The target is a bacterial ASCH domain-containing protein: MNIIFKEEALSELYETGKTKDKKYKQICKNKRLVDGYIRAVGIIYDVECTDELKNFSFLHYEKLRHQQKEPLSSVRLVNGLVERLLFKETQDGIEVELIEIDSTHYGNKK

The starting nanobody, numbered sequentially along its chain: QVQLVESGGGVVQPGRSLRLSCAASGFLIFQGGLGWYRQAPGKQRELVASIRSYTSNTNYADSVKGRFTISRDNSKNTMYLQMNSLKPEDTAVYYCAKMLQVTLGHPKYYWGQGTQVTVSS

Computed backbone of the complex, before any changes:
């Protein structure tokens, strides 16, 4: 599939396994999370559409509903850890925009 | 850093076979698209064959279908191109390549140095 990275930190993390963006400092310290992110993005590159992500059960692919916003989708990076890659699906799920890695499991930031 | 090193090129007679190897190193090997490209003198570089990293689906140029086979061995970080029934038209420098999407939809390619294949009587 075609992938758009919303921010440079996400493309740097995929390409090199590192980024200087402080938002992802803790993720960069955790090799399992870095490896899980790179794997998830690689699988998204390989599939023909996002519906095929269901074939990779360890990703726990989910579509997140929001009444007044474009729906986001997510995949899990590592079994047993809470971090998920959030992305938008465009036009019938044949292109994605990677938005961020969420460490709070859908906004439990209170 | 990704590095790609081709080997197995040479001079052969028409109808013979060659096997090219592409040894890869780095964390990002086999992520995104992997493929073999070739460039004949005075021509543009063209895709010969490609293989996906996680689904192992393959694609071939029409000119090589049924004669060439792409494969990979993830334990050796190596991609192969088996070239059977070689023709003079297959004469070219062969490159392995990895495509990586980095920012704003602009693909980045990593290329090997190339290996010469010459098919002549």
């Amino acid at each position: 599939m075609n992938i758009i990275f919303k921010e440079e930190a996400l493309s740097e993390l995929y390409e090199t396994g590192k980024t200087k963006d402080k938002k992802y400092k803790q993720i960069c310290k955790n090799k399992r999370l870095v490896d899980g992110y790179i794997r998830a993005v690689g699988i998204i590159y390989d599939v023909e559409c996002t519906d095929e992500l269901k074939n990779f059960s360890f990703l726990h692919y989910e579509k997140l509903r929001h009444q007044q916003k474009e729906p986001l989708s997510s995949v899990r990076l590592v079994n047993g850890l809470v971090e998920r890659l959030l992305f938008k699906e465009t036009q019938d799920g044949i292109e994605v925009e990677l938005i961020e890695i969420d460490s709070t499991h859908y906004g439990n930031k209170k | 850093q990704v590095q790609l090193v081709e080997s197995g090129g040479g001079v052969v007679q028409p109808g013979r076979s060659l096997r090219l190897s592409c040894a890869a190193s780095g964390f990002l090997i086999f992520q995104g698209g992997l493929g073999w490209y070739r460039q004949a003198p005075g021509k543009q570089r063209e895709l010969v064959a490609s293989i996906r990293s996680y689904t192992s689906n393959t694609n071939y140029a029409d000119s090589v279908k049924g004669r060439f086979t792409i494969s990979r061995d993830n334990s050796k970080n190596t991609m192969y191109l088996q070239m059977n029934s070689l023709k003079p038209e297959d004469t070219a420098v062969y490159y392995c390549a990895k495509m990586l999407q980095v920012t704003l939809g602009h693909p980045k390619y990593y290329w090997g140095q190339g290996t010469q294949v010459t098919v002549s009587s």

All structures and effects on binding below are computed estimates, and none has been tested experimentally.

## Round 1: Gln101Ser

The first mutation shortened Gln101 in CDR3 to serine. The starting nanobody, which served as the first template, had no reliable pose from which to read contacts. Against it, Gln101Ser likely tied on binding, and the template stayed. The variant could not be placed reliably either.

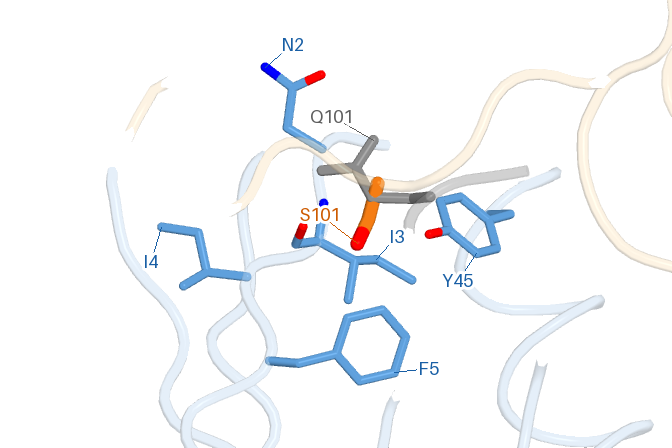
Gln101Ser, with the old side chain in gray, the new one in orange, and target residues Asn2 to Phe5 and Tyr45 in blue. Here and below, any dashes link polar atoms that lie close in one sampled model; the text goes by what most predictions agree on, which may be fewer bonds.

## Round 2: Gly33Arg and Arg52Lys

Gly33Arg in CDR1 and Arg52Lys in CDR2 went into the same unplaced template. Carrying both, the binder formed a stronger predicted interaction and became the template.

A defined pose emerged, in which Lys52 formed a salt bridge with target Glu48, lay against target Asp46 and hydrogen-bonded to its backbone. Arg33 had no consistent partner. Lysine plausibly suited this acidic patch, but neither mutation was tried alone.

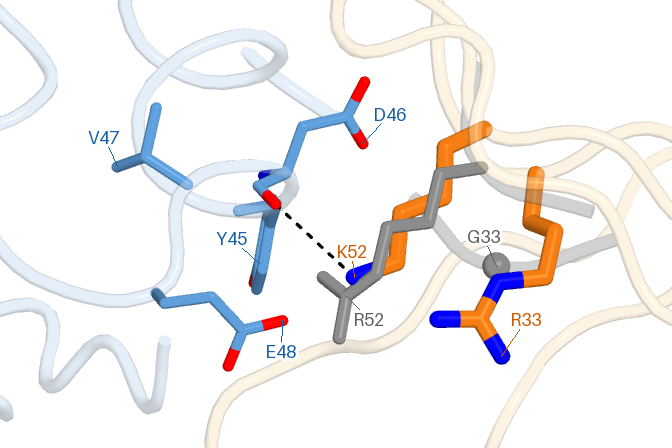
Arg52Lys and Gly33Arg, with target Tyr45, Asp46 and Glu48.

## Round 3: Tyr54Phe

Tyr54Phe removed the hydroxyl from a CDR2 ring that rested on the target's helical residues Arg39, Gly42, Ile43 and Asp46, while its backbone bonded to Asp46. The mutation was predicted to hinder binding. The pose became uncertain, suggesting that the hydroxyl mattered, although the contacts did not show why.

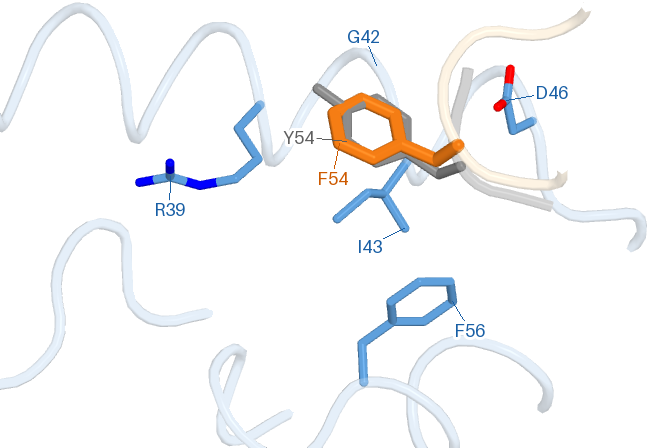
Tyr54Phe, with target Arg39, Gly42, Ile43 and Asp46.

## Round 4: Phe30Gln, Gly32Met and Leu100Arg

In CDR1, Phe30 had no stable contact and the Gly32 backbone bonded to target Tyr14, while Leu100 in CDR3 touched target Glu15. Replacing them with glutamine, methionine and arginine likely lost heavily to the template on binding. No dependable pose remained, and the loss could not be assigned to one mutation.

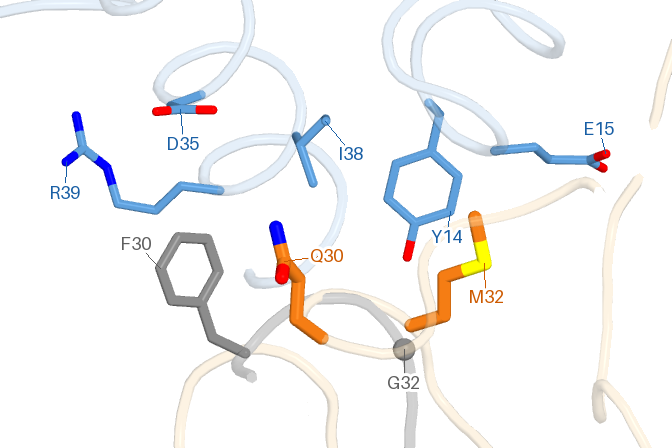
Gly32Met and Phe30Gln, with target Tyr14, Glu15, Asp35 and Ile38.

## Round 5: Tyr54Asp and Leu100Phe

Tyr54Asp replaced the ring on the target helix with a short acid, and Leu100Phe enlarged the residue against target Glu15. With this pair, the modeled interaction was far weaker than the template's. The binder had no clear placement. Losing the ring and putting negative charge near target Asp46 could explain this, though Phe100 may have contributed.

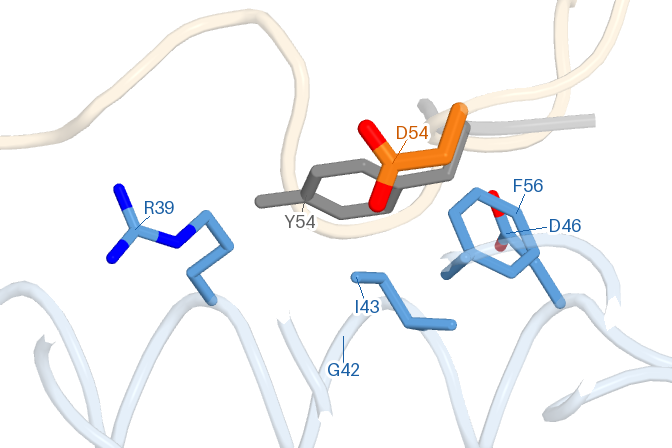
Tyr54Asp laid onto the template's pose, with target Arg39, Ile43 and Asp46.

## Round 6: Gln31Asn and Tyr54Phe

Gln31Asn shortened a CDR1 residue that bonded to the backbone of target Tyr14 and touched target Ile38, while Tyr54Phe again altered the ring on the helix. Together they were expected to hinder binding. The pose was unresolved, and since Tyr54Phe had already lost alone, the round said little about Asn31.

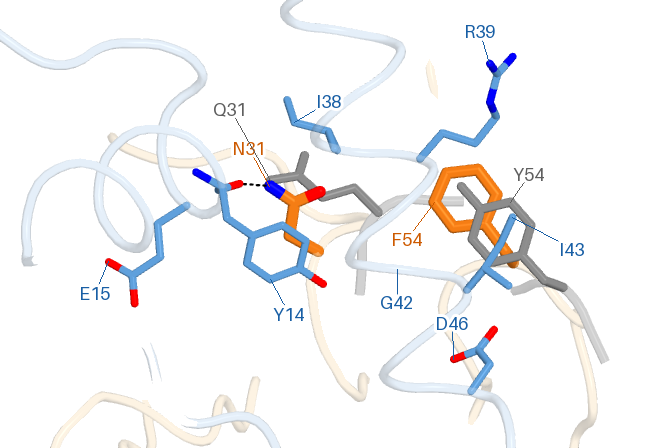
Tyr54Phe and Gln31Asn, with target Tyr14, Ile38, Arg39 and Asp46.

## Round 7: Phe30Pro and Lys52Tyr

Phe30Pro changed a residue without a regular partner, and Lys52Tyr replaced the lysine at target Asp46 and Glu48. The pair likely lost on binding by a wide margin. No trustworthy pose was found. Tyrosine cannot keep the salt bridge, and proline may also have distorted CDR1.

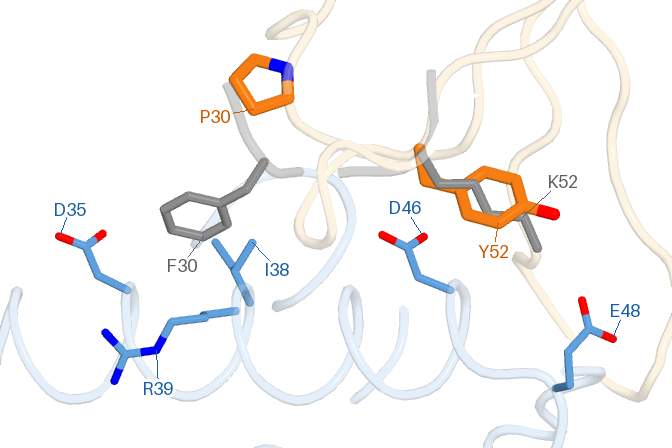
Lys52Tyr and Phe30Pro, with target Asp35, Ile38, Asp46 and Glu48.

## Round 8: Gly32Tyr

Gly32Tyr added a large aromatic side chain where glycine had offered only a backbone hydrogen bond to target Tyr14. Carrying it, the binder was predicted to bind more strongly, and it became the template.

Tyr32 bonded to the backbone of target Tyr14 and nestled against both Tyr14 and Ile38, probably covering surface that glycine had left open. Binder Gln31 switched its hydrogen bond from target Tyr14 to Asp35, and binder Ser53 gained bonds to target Asp46 and the Gly42 backbone. Binder Tyr54 gave up its packing against Asp46.

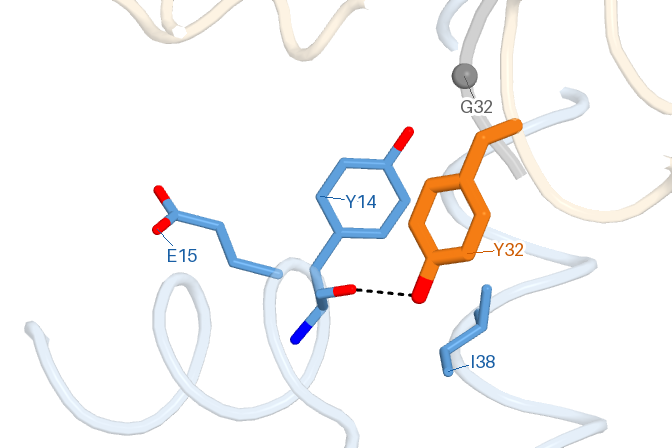
Gly32Tyr, with target Tyr14, Glu15 and Ile38.

## Round 9: Gln101Ser, Val102Pro and Thr103Asp

These mutations rewrote a stretch of CDR3. Gln101 had leaned on target Tyr45 and bonded to it through its own backbone, whereas Val102 only grazed target Glu15 and Tyr45, and Thr103 target Ile3 and Phe5. The combination helped predicted binding and was carried forward as the template.

Pro102 made a backbone-to-backbone hydrogen bond with target Ile3 and sat among Ile3, Phe5, Tyr14 and Tyr45. Ser101 and Asp103 hardly met the target. Binder Arg33 settled against target Tyr45, while binder Leu100 left target Tyr14. A rigid, nonpolar proline in that cluster is the most plausible explanation, though it was not introduced alone.

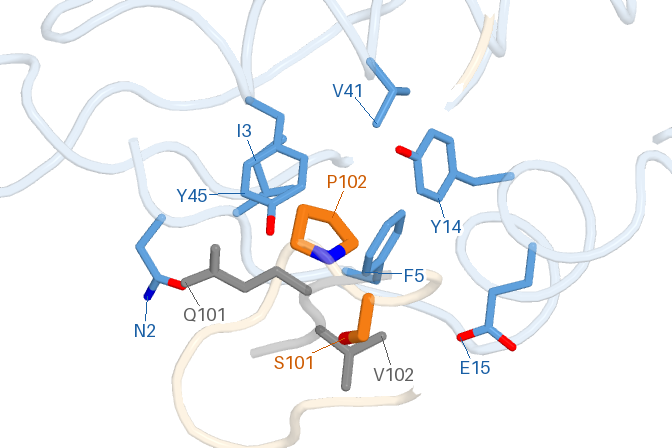
Val102Pro and Gln101Ser, with target Ile3, Phe5, Tyr14 and Tyr45.

## Round 10: Gln31Asn and Tyr54Lys

Gln31Asn shortened the residue now bonded to target Asp35 and touching Ile38, and Tyr54Lys replaced the ring over target Arg39, Gly42 and Ile43. Against the template, the pair likely lost badly on binding. The pose was no longer defined. Lysine may have been repelled by Arg39, and asparagine may have fallen short of Asp35.

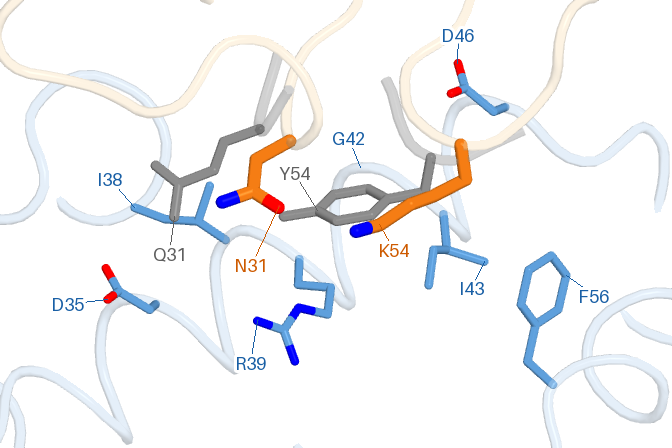
Tyr54Lys and Gln31Asn, with target Asp35, Ile38, Arg39 and Ile43.

## Round 11: Gln31Asp and Ser53Arg

Gln31Asp made the partner of target Asp35 acidic, and Ser53Arg enlarged the serine bonded to target Gly42 and Asp46. The computed interaction was much weaker than the template's. With no credible pose, the reasons were guesses: repulsion between Asp31 and target Asp35, or too little room for arginine against the helix.

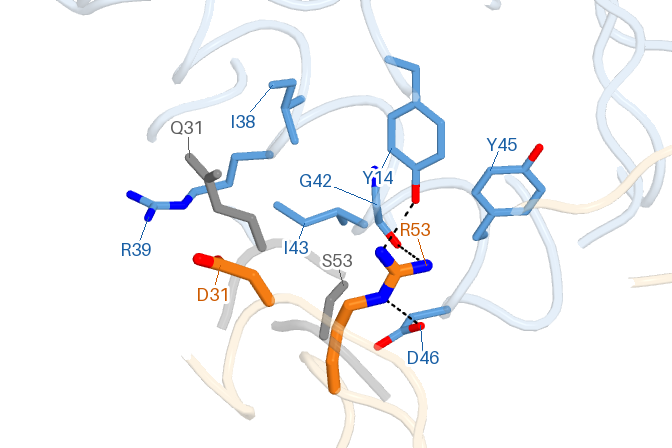
Ser53Arg and Gln31Asp, with target Ile38, Gly42 and Asp46.

## Round 12: Gln31Tyr, Tyr32Phe and Pro102Leu

This round changed Gln31, bonded to target Asp35, Tyr32, bonded to the target's Tyr14 backbone, and Pro102, seated in the nonpolar cluster. The three mutations were predicted to hinder binding severely.

Tyr31 still touched target Ile38 and Phe32 target Tyr14, but both hydrogen bonds vanished. Leu102 kept the backbone bond to target Ile3, yet lay against Ile4 instead of the cluster. Binder Arg33 also lost its salt bridge to target Asp46. New contacts from binder Met99, Leu100 and Ser101 apparently did not compensate.

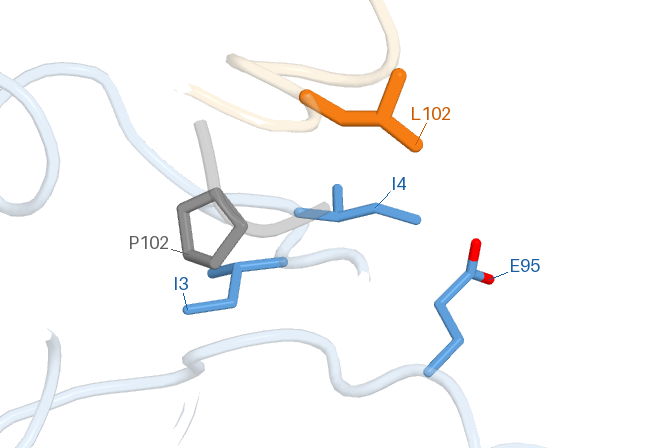
Pro102Leu, with the old binder laid onto the new pose and target Ile3, Ile4 and Glu95.

## Round 13: Arg33Gly

Arg33Gly restored the starting residue. By now Arg33 lay against target Tyr45, bonded to its backbone and formed a salt bridge with target Asp46. The reversion likely lost to the template on binding.

Gly33 made no lasting contact, and the salt bridges from binder Lys52 to target Glu48 and from binder Lys108 to target Glu15 disappeared. Arginine thus seemed to support the wider interface as well.

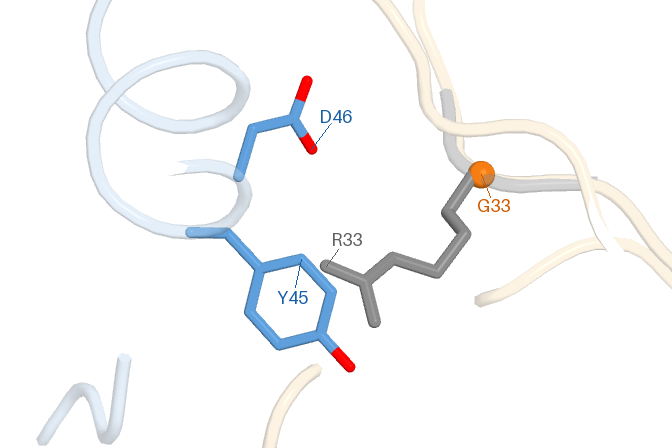
Arg33Gly, with target Tyr45 and Asp46.

## Round 14: Arg33Phe

Arg33Phe swapped the same partner of target Tyr45 and Asp46 for an uncharged ring. Carrying it, the binder formed a weaker predicted interaction than the template. Phe33 found no steady partner, and binder Lys108 again lost its salt bridge. Bulk alone apparently could not replace arginine's charge and hydrogen bonding.

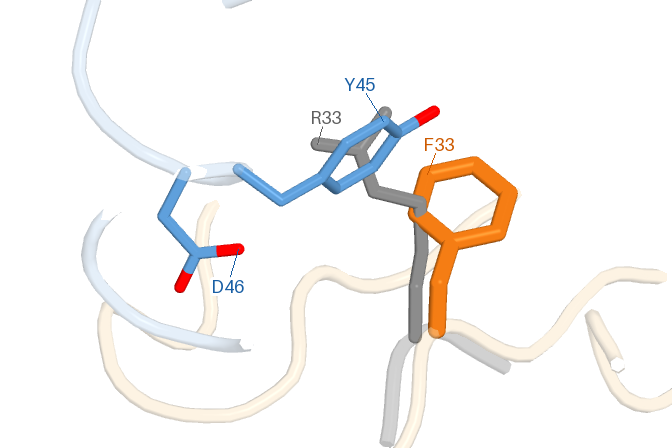
Arg33Phe, with target Tyr45 and Asp46.

## Round 15: Gln31Ile

Gln31Ile put a branched, nonpolar side chain where glutamine bonded to target Asp35 and touched Ile38. For this binder, it was expected to hinder binding greatly.

Ile31 kept the Ile38 contact but not the hydrogen bond. Farther off, binder Thr55 lost its backbone bond to target Asp46, and binder Lys98 its bond to the target's Glu15 backbone. As a single mutation, this was the clearest sign that position 31 needed more than packing.

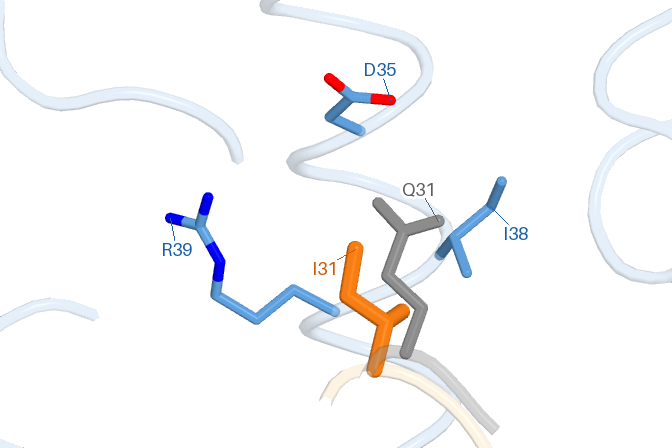
Gln31Ile, with target Asp35, Ile38 and Arg39.

## Round 16: Pro102Leu and Asp103Pro

These mutations moved the proline one place along CDR3. Pro102 had occupied the nonpolar cluster, while Asp103 only brushed target Asn2, Ile3 and Ile4. The variant likely fell far behind the template on binding.

Leu102 merely skimmed target Glu15 and Tyr45, without the backbone bond to Ile3. Pro103 reached target Phe5 and Ser11, but seemingly could not do the same job from there.

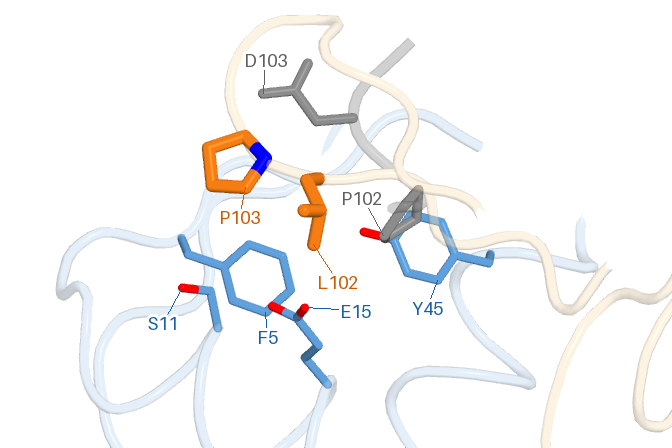
Pro102Leu and Asp103Pro, with the old binder laid onto the new pose and target Phe5, Ser11, Glu15 and Tyr45.

## Round 17: Leu100Ser and Pro102Leu

Leu100Ser made the residue against target Glu15 small and polar, and Pro102Leu again replaced the proline in the cluster. With both, the modeled interaction was far weaker than the template's.

Ser100 bonded to target Glu15 and touched Tyr14, but Leu102 held no stable contact and binder Lys108 lost its salt bridge. Every Leu102 variant had lost the cluster packing, which pointed to the proline, although each carried other mutations.

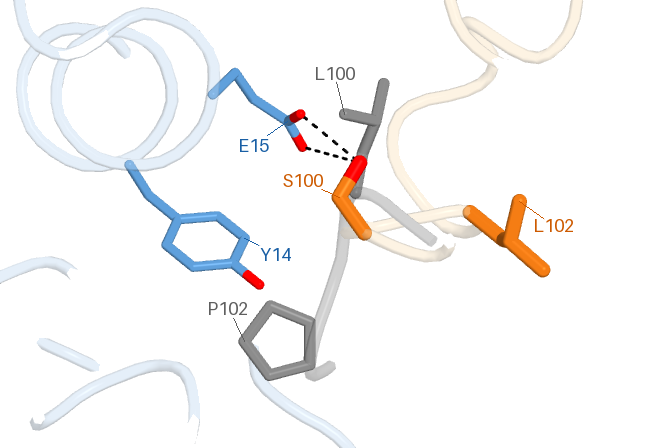
Pro102Leu and Leu100Ser, with the old binder laid onto the new pose and target Tyr14 and Glu15.

## What the predictions favored

The best design came from round 9 and carried Gly32Tyr, Gly33Arg, Arg52Lys, Gln101Ser, Val102Pro and Thr103Asp. It was predicted to bind far better than the start, with moderate confidence in its interface.

Its sequence: QVQLVESGGGVVQPGRSLRLSCAASGFLIFQYRLGWYRQAPGKQRELVASIKSYTSNTNYADSVKGRFTISRDNSKNTMYLQMNSLKPEDTAVYYCAKMLSPDLGHPKYYWGQGTQVTVSS

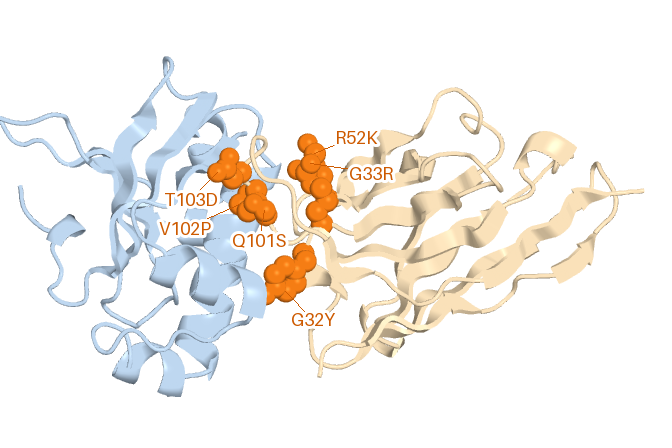
The final complex, with the target in pale blue, the binder in pale orange and side chains that differ from the start as orange spheres.

Along the target's helix from Asp35 to Asp46, the predictions favored a long, neutral hydrogen-bonding side chain at binder position 31, tyrosines at 32 and 54, and small hydroxyl residues at 53 and 55, though Thr55 was never varied. They favored positive charge opposite the target's acids, with Arg33 at Asp46, Lys52 at Glu48 and the unvaried Lys108 at Glu15. For the target's cluster of Ile3, Phe5, Tyr14 and Tyr45, they favored proline at binder position 102, its backbone paired with the target's strand.

Single mutations argued against isoleucine at 31, glycine or phenylalanine at 33, and removing the Tyr54 hydroxyl. Combined mutations also suggested avoiding a charge at 54, tyrosine at 52, arginine at 53 and leucine at 102.